Mutating a helical minibinder against a baseplate J/gp47 family protein

The starting design was a 64-residue minibinder with two helices joined by a short loop, and it had no well-defined position on its target, a baseplate J/gp47 family protein from Vibrionaceae. Every structure described here, and every gain or loss in binding, is a computational estimate and not a measurement.

Target sequence: MTDIPKPNFTELADKAGLPLEASEWKATLKEEARKQGSTIANDSQYSPFWRLIETMVIGPTVWLVNRFLVGYVLPNMFVATAKDKWLDLWAWQFNVKRKPSTKAAGQVVIHRAAKQGPAIVVPKGTVIQTDPINGTVYRVILSQDTTLQEHEASTVGKVEAEHEGAAFNLGEGYFHVLTTAVPGISRAVNT

Starting binder: DRIERVLRAVREFHRYALRNSIEAIRALDELYRSGDASEEEAERILRRYRRELKRRAAELERAL

The predicted pose of the binder on its target:
């Protein structure tokens, strides 16, 4: 057994050294030609010839490189992940538009109101919510008792989304409103 | 194993494509130094490099 492996497309693209845009490709080629003493690469007054090179050679080259990336590299990365599990890989590639079957999980940092004090237990079930976003308030729930120790100014608590779905995968700081006061706690903010 | 072989082959094509493009630029640079550069002659020269590029891409595709 194994957990589903997740290919790192960014790392693989970097490892392959493939520029993804024609402008990046053109810049690389100009610099390499300049290093090798090309007069055309060093002379801005030759833009008609440079345009011809771009059209007849650089354009087809970029097209072919991308053809191999899309036609062979990406599919073989998906085959390296087990066949039955590659749907999640496709969802990752096209962002998170697929509805996940589970609740989102994450972490919040819970802050003490005073610099020191007795240990504080923040109970399982404590709700941290967002400000309204387009009229909707999103909530995450502390998944286990979390203790802020006597000497700690803050601690990390684990949370789960109130409901299933990717809508709860919000940026840092969005979940910051405690719905129920917890004595000794000044705030909780997601990371 | 197979993904690493594919990545290596595509990387080699990328290097070839870069070299092929640089050689095309050098060929035009030589034409420019002759002092009689014409668009028609430049196009004729670049067609050779485009054709070679396509030939090498076909070789790669057959190997993949």
């Amino acid at each position: 057994m194994t957990d589903i492996p997740k290919p790192n497309f960014t790392e693989l693209a970097d490892k392959a050294g493939l520029p993804l845009e024609a402008s990046e490709w053109k810049a690389t080629l100009k610099e390499e030609a300049r290093k090798q003493g090309s007069t055309i690469a060093n002379d801005s007054q030759y833009s008609p010839f440079w345009r011809l090179i771009e059209t007849m050679v650089i354009g087809p080259t970029v097209w072919l490189v991308n053809r191999f990336l899309v036609g062979y590299v990406l599919p073989n990365m998906f085959v390296a992940t087990a066949k039955d599990k590659w749907l999640d890989l496709w969802a990752w590639q096209f962002n998170v538009k697929r509805k996940p079957s589970t609740k989102a999980a994450g972490q919040v940092v819970i802050h003490r109101a005073a610099k020191q004090g007795p240990a504080i237990v923040v109970p399982k079930g404590t709700v941290i919510q967002t400000d309204p976003i387009n009229g909707t308030v999103y909530r995450v729930i502390l998944s286990q008792d979390t203790t802020l120790q006597e000497h700690e100014a803050s601690t990390v608590g684990k949370v789960e989304a109130e409901h299933e779905g990717a809508a709860f995968n919000l940026g840092e700081g969005y979940f910051h409103v405690l719905t129920t006061a917890v004595p000794g706690i000044s705030r909780a903010v997601n990371t | 194993d197979r993904i690493e072989r594919v990545l290596r082959a595509v990387r080699e094509f990328h290097r070839y494509a870069l070299r092929n493009s640089i050689e095309a630029i050098r060929a035009l640079d030589e034409l420019y130094r002759s002092g009689d550069a014409s668009e028609e002659e430049a196009e004729r020269i670049l067609r050779r490099y485009r054709r070679e590029l396509k030939r090498r891409a076909a070789e790669l595709e057959r190997a993949l």

Each round mutated the best design so far, the parent, and compared the variant with it. Mutations always refer to the binder.

In round 1, the L18A/L28H change was predicted to hurt binding. It removed two leucines from the first helix, one for a small side chain and one for a polar ring. Neither design had a reliable pose, so contacts cannot explain the result, and the starting design remained the parent.

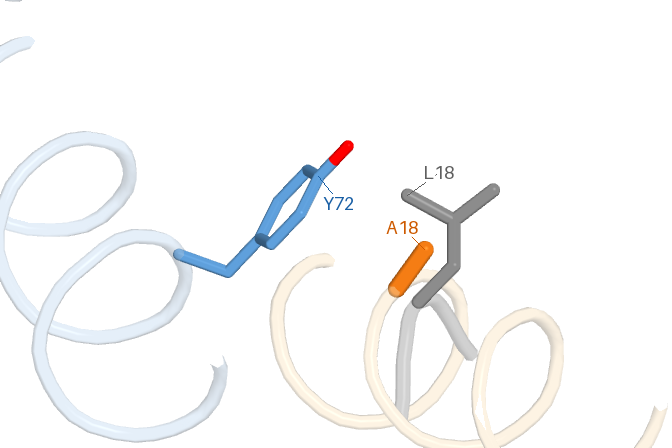
L18A near target Y72, with the old binder laid onto the new pose; in close-ups the old side chain is gray, the new one orange and the target's residues blue. Only one of the repeated predictions is pictured each time, with dashes for its possible hydrogen bonds; only those that persist from model to model count as bonds in the text.

Round 2 tried R2K, and there was reason to expect weaker binding. Lysine kept the positive charge at the start of the first helix but gave up arginine's broad, hydrogen-bonding guanidinium group. The binder still could not be placed with confidence, and the mutation was dropped.

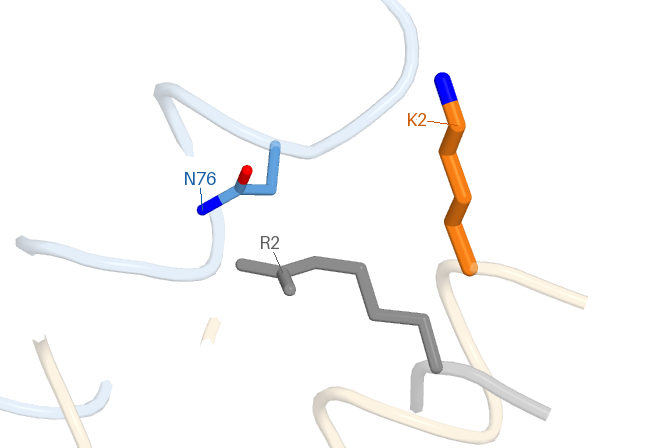
R2K beside target N76.

In round 3, predicted binding by the K54Y variant surpassed that of the parent. The binder now settled into a defined pose, with the new tyrosine on its second helix lying against target P60 and L64. An aromatic ring probably covers that nonpolar patch better than a flexible, charged lysine can. K54Y became the parent.

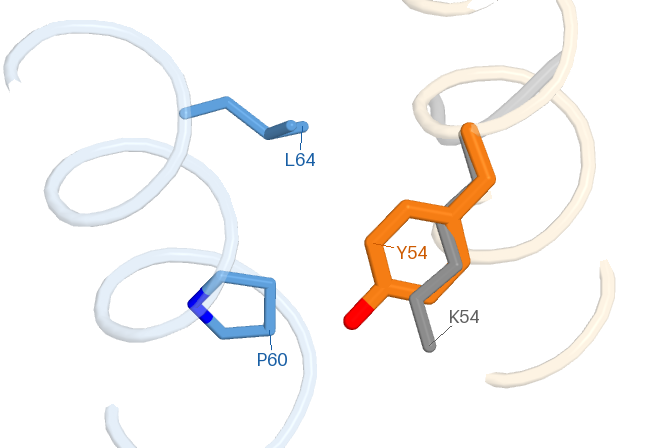
K54Y with target P60 and L64.

Round 4 brought R2L, a large step backward in predicted binding. In the parent, binder R2 made a hydrogen bond to target N76. Leucine's side chain cannot do that, and the variant lost its defined pose. Since lysine had also fallen short, this position may suit arginine's particular reach and hydrogen-bonding geometry. R2 stayed.

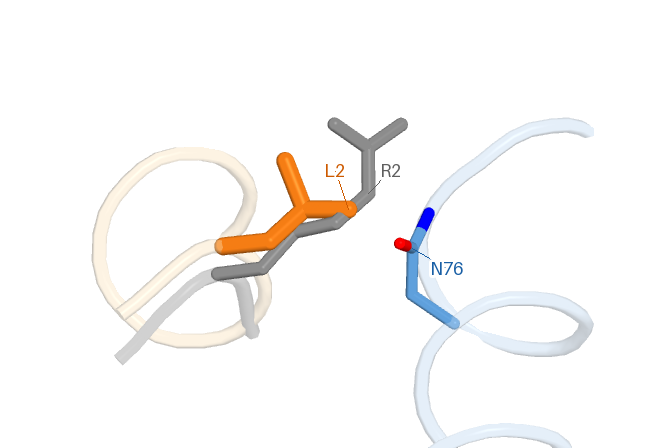
R2L beside target N76, with the variant laid onto the earlier design's pose.

In round 5, the I22L/R47E change was predicted to help binding. On the first helix, I22 had rested only on target E32, whereas leucine reached target L29, E32 and A33 and made a backbone hydrogen bond to Q36. On the second helix, R47 had lain against target M56, which glutamate only grazed. Elsewhere, binder H14 picked up target L69 and binder Y54 lost target P60. The broader fit of the leucine is a plausible explanation, though neither mutation was tested alone. Both were carried forward.

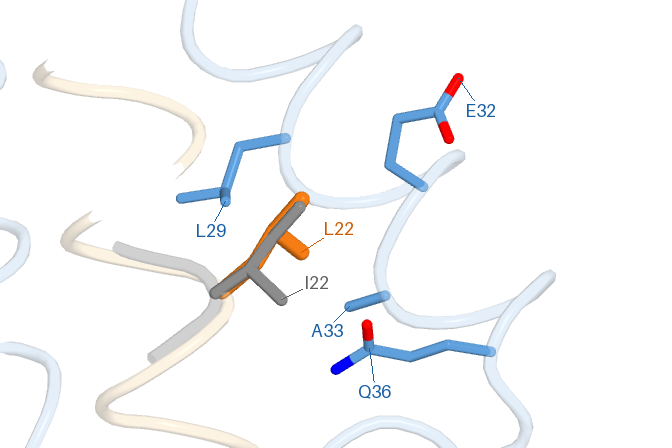
I22L with target L29, E32, A33 and Q36.

Round 6 tested Y32F, which was expected to make binding weaker. Near the end of the first helix, the tyrosine had packed against target T39, I40 and F49; phenylalanine kept I40 and F49 but traded T39 for Y46. Farther away, binder Y54 regained target P60, while binder R11 lost target L18 and binder H14 lost target W25 and L69. The local exchange looks even, so the cost may lie in how the whole helix was seated. The parent was kept.

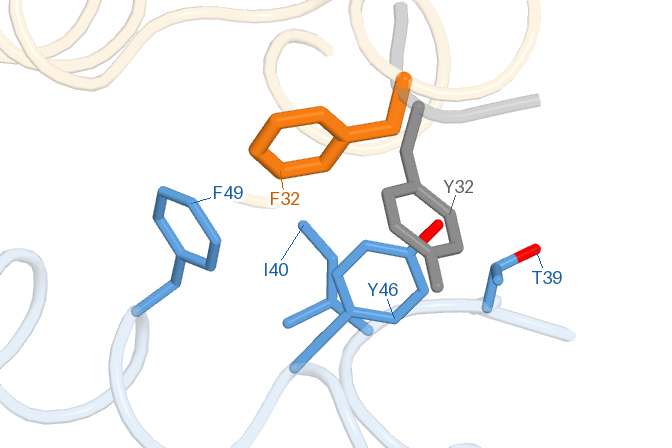
Y32F among target T39, I40, Y46 and F49.

In round 7, predicted binding by the L46D variant trailed far behind the parent's. Binder L46, on the second helix, had nestled among target L52, I53, M56 and V57, an entirely hydrophobic group. Aspartate would bring a charge there with nothing to replace its water, which probably explains why no reliable pose remained. The leucine was retained.

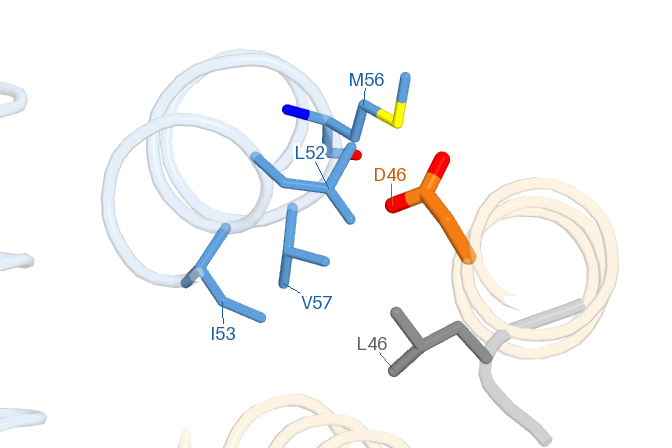
L46D with target L52, I53, M56 and V57.

In terms of predicted binding, round 8's L22V was a large step backward. Valine still touched target L29 and E32 but lost A33 and the backbone hydrogen bond to Q36. Binder L18 and I25 found new contacts nearby, while binder L7 and R11 came away from target A16 and L18. Valine and the original isoleucine both branch close to the backbone, and both missed A33, so leucine's shape may matter as much as its hydrophobicity. L22 stayed.

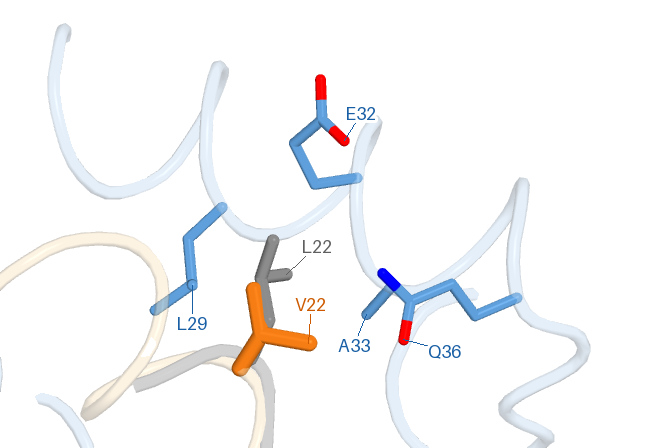
L22V with target L29, E32, A33 and Q36.

In round 9, the F13N/E43M change was predicted to hurt binding badly. Binder F13, on the first helix, had packed against target L64 and F68, and binder E43, on the second, against target L52 and M56. The variant had no dependable pose and was discarded. I would suspect the loss of an aromatic ring from a hydrophobic surface, but the two effects cannot be separated.

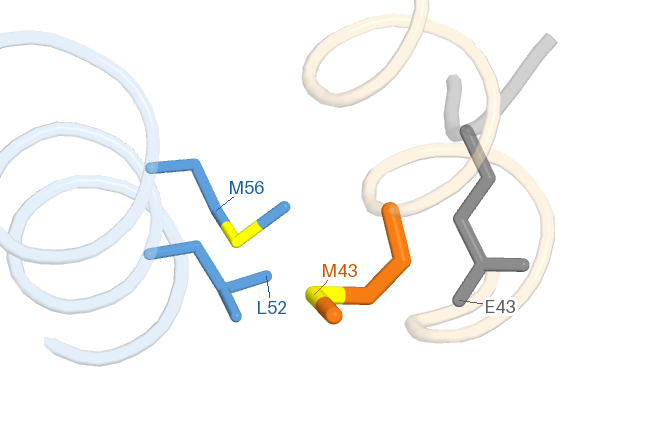
E43M beside target L52 and M56.

Round 10 introduced S21N, and there was reason to expect stronger binding. Midway along the first helix, serine had touched only target L29. Asparagine kept that contact, added target V57, and made hydrogen bonds to target W25 and T61. Its longer amide side chain apparently reaches polar partners within an otherwise hydrophobic surface. The start of the helix also rearranged: binder E4 met target L89 and binder L7 met L89 and W90, while contacts with target A16, V73 and M77 were lost. This variant became the parent.

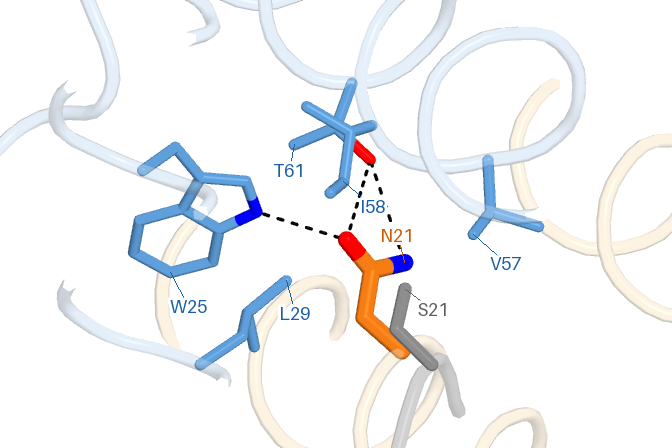
S21N among target W25, L29, V57, I58 and T61.

In round 11, predicted binding by the A9K/V10A variant fell far below the parent's. Binder A9 had no persistent contact, and lysine merely brushed target F68. Binder V10 had packed against target L18, F68 and F94, of which alanine kept only F68. The first helix gained contacts near its middle but lost target L89 and W90. An underfilled pocket at position 10 is a likely cause, although the lysine may share the blame. Neither mutation was kept.

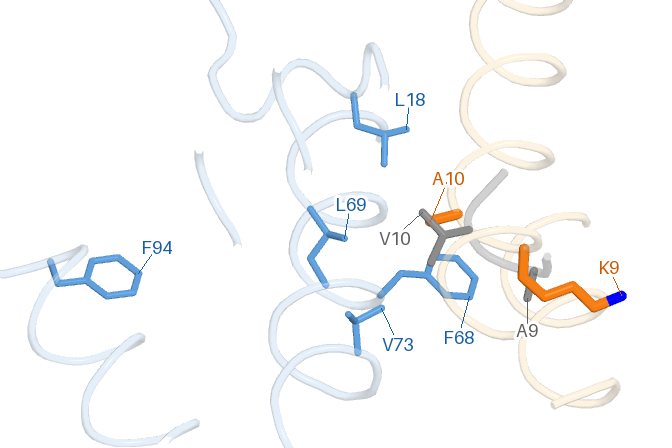
V10A and A9K with target L18, F68, L69, V73 and F94.

Round 12's H14S was a step backward in predicted binding. The histidine, on the first helix, had hydrogen-bonded to the backbone of target G17 and packed against target L18, P19 and W25. Serine only skimmed target L18, P19 and V65, and binder F13 and L7 lost target F68 and Q93, respectively. Serine is presumably too short to replace a ring that both fills space and offers a polar nitrogen. H14 remained.

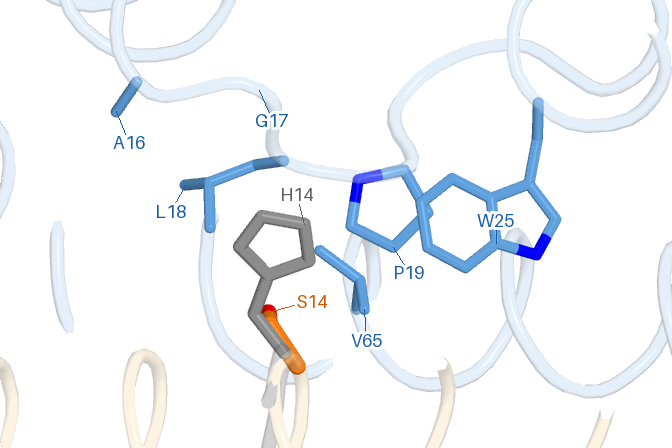
H14S with target A16, G17, L18, P19, W25 and V65.

Round 13 applied Y32F to the current parent, and the change was predicted to hurt binding. Here the tyrosine lay against target T39 and Y46 and hydrogen-bonded to Y46. Phenylalanine packed against target I40, Y46 and F49 without that bond. The middle of the helix gained contacts, while its start lost target L89, W90 and Q93. The missing bond cannot be the whole story, since round 6 had none to lose, but both times the ring left T39. The hydroxyl may help position it along this target loop, and the tyrosine was kept.

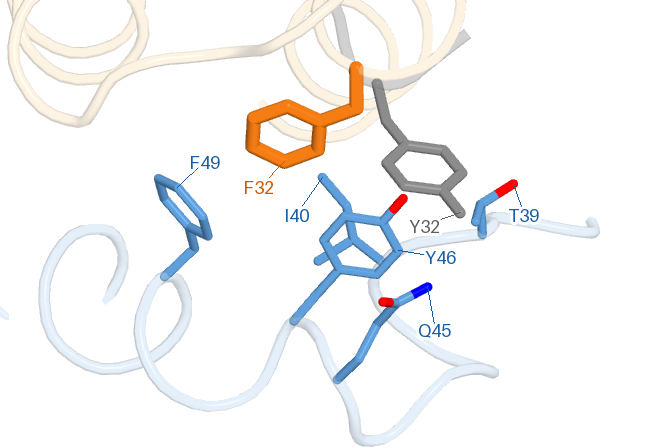
Y32F among target T39, I40, Q45, Y46 and F49.

For R50S/E52R in round 14, there was reason to expect much weaker binding. On the second helix, binder R50 had stretched across target M56 and P60; serine replaced that packing with a hydrogen bond to the backbone of M56. Position 52 made no lasting contact as either residue. The first helix gained contacts around its middle but loosened at target N76 and L89. Losing arginine's long side chain may have mattered, though the charge reversal could also have contributed. The parent stood.

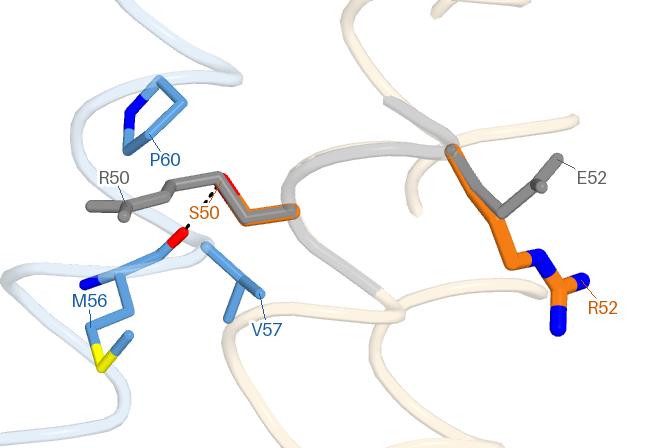
R50S and E52R with target M56, V57 and P60, the old binder laid onto the new pose.

In round 15, predicted binding by the R11L/R50Y variant trailed the parent's by a wide margin. Binder R11 had packed against target Q93 and F94 and hydrogen-bonded to the backbone of Q93, whereas leucine only grazed target L18. Tyrosine at position 50 kept target P60 but lost M56. Binder V10 and L53 gained contacts, and the start of the first helix came away from target N76, L89 and W90. Either arginine could account for the loss, and both were retained.

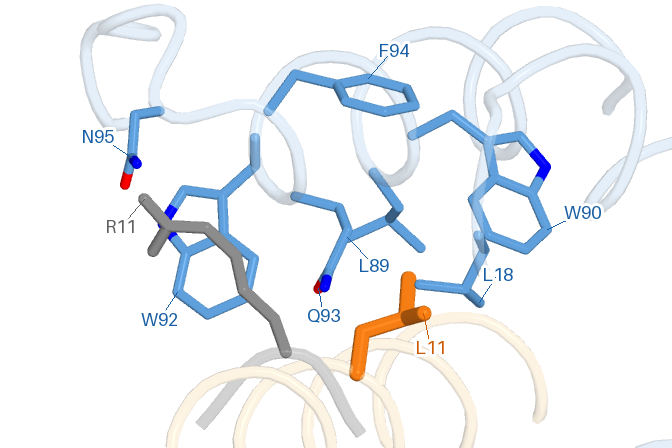
R11L with target L18, L89, W90, W92, Q93, F94 and N95.

In round 16, D29T was a large step backward for predicted binding. Late in the first helix, the aspartate had gripped a target loop, hydrogen-bonding to S38 and to the backbone of T39 and I40. Threonine kept only some packing against I40, and the distant contacts with target L89 and W90 disappeared. A carboxylate is well suited to accepting hydrogen bonds from successive backbone amides, which a lone hydroxyl probably cannot match. D29 stayed.

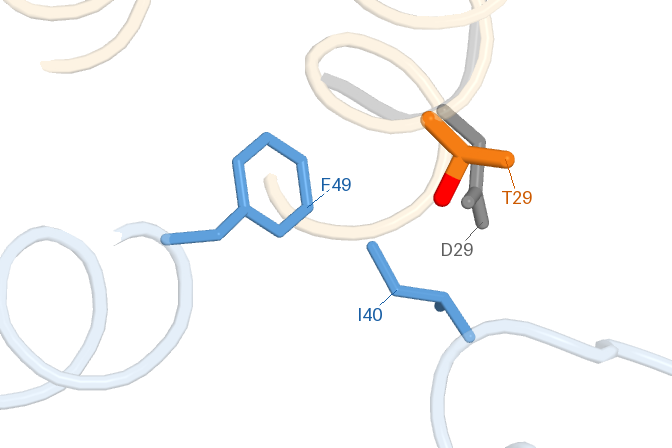
D29T with target I40 and F49, the old binder laid onto the new pose.

In round 17, the L7I/Y32F change was predicted to hurt binding. Binder L7, early in the first helix, had touched target V73, L89, W90 and Q93, and isoleucine kept only L89. Phenylalanine at position 32 made no stable contact this time. Binder I3 and D29 gained contacts, but binder V10 lost target L18 and F94. Because Y32F had already fared worse alone, the isoleucine's own cost is uncertain. The pair was dropped.

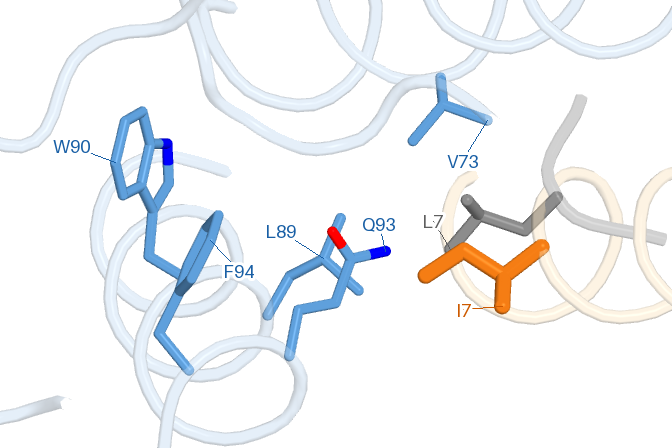
L7I with target V73, L89, W90, Q93 and F94.

Round 18 tested E43A/R56K, both on the second helix, and weaker binding was expected. Binder E43 had packed against target L52 and M56, which alanine scarcely reached, while position 56 had no regular partner before or after. Binder E4 also lost target L89, and binder L64 lost target F68. Glutamate's methylene groups may provide useful cover, though this pair does not isolate that effect. The parent was unchanged.

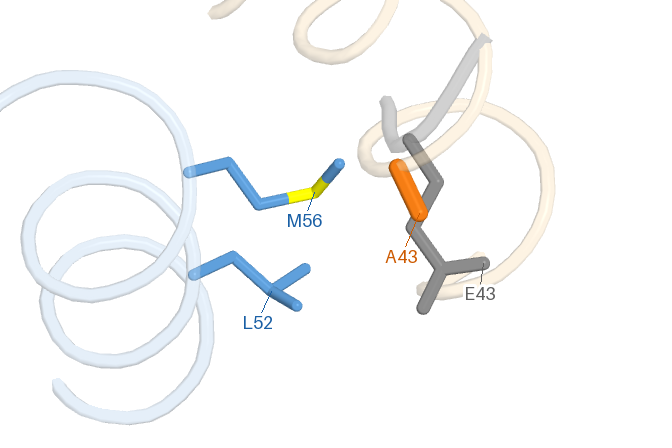
E43A beside target L52 and M56.

The best design overall was the round 10 variant, S21N/I22L/R47E/K54Y relative to the start. It had a confidently modelled interface and far better predicted binding than the starting design.

Final binder: DRIERVLRAVREFHRYALRNNLEAIRALDELYRSGDASEEEAERILERYRRELYRRAAELERAL

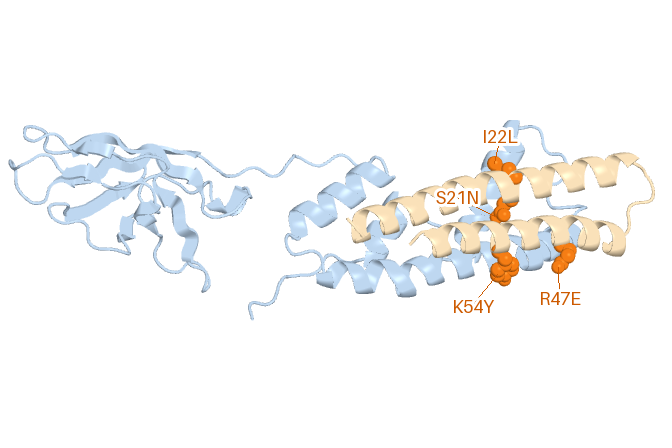
The final complex, with the target pale blue, the binder pale orange and the side chains that differ from the start as orange spheres.

Against this target, the predictions favor two helices covering a long, largely hydrophobic surface. On the binder's second helix, they favor leucine at 46 against target L52, I53 and M56, and an aromatic ring at 54 against target P60, W63 and L64. On the first, they favor leucine at 22 against target L29, E32 and A33. Binder L7, V10 and F13 fill further hydrophobic sites around target W90, F94 and F68, although these three were only mutated in pairs with other positions.

The predictions also favor polar side chains that fit specific partners: binder R2 at target N76, binder H14 at the target G17 backbone, binder N21 between target W25 and T61, binder D29 on the target loop from S38 to I40, and binder Y32 beside target T39 and Y46. Paired mutations suggest, less firmly, keeping the long side chains of binder R11, E43 and R50.

What the predictions argue against is burying a charge at binder position 46, shortening side chains that fill pockets, and removing groups that make hydrogen bonds. Even conservative swaps, such as leucine to valine at 22 or tyrosine to phenylalanine at 32, lowered predicted binding, so each side chain's shape appears to count as much as its chemical class.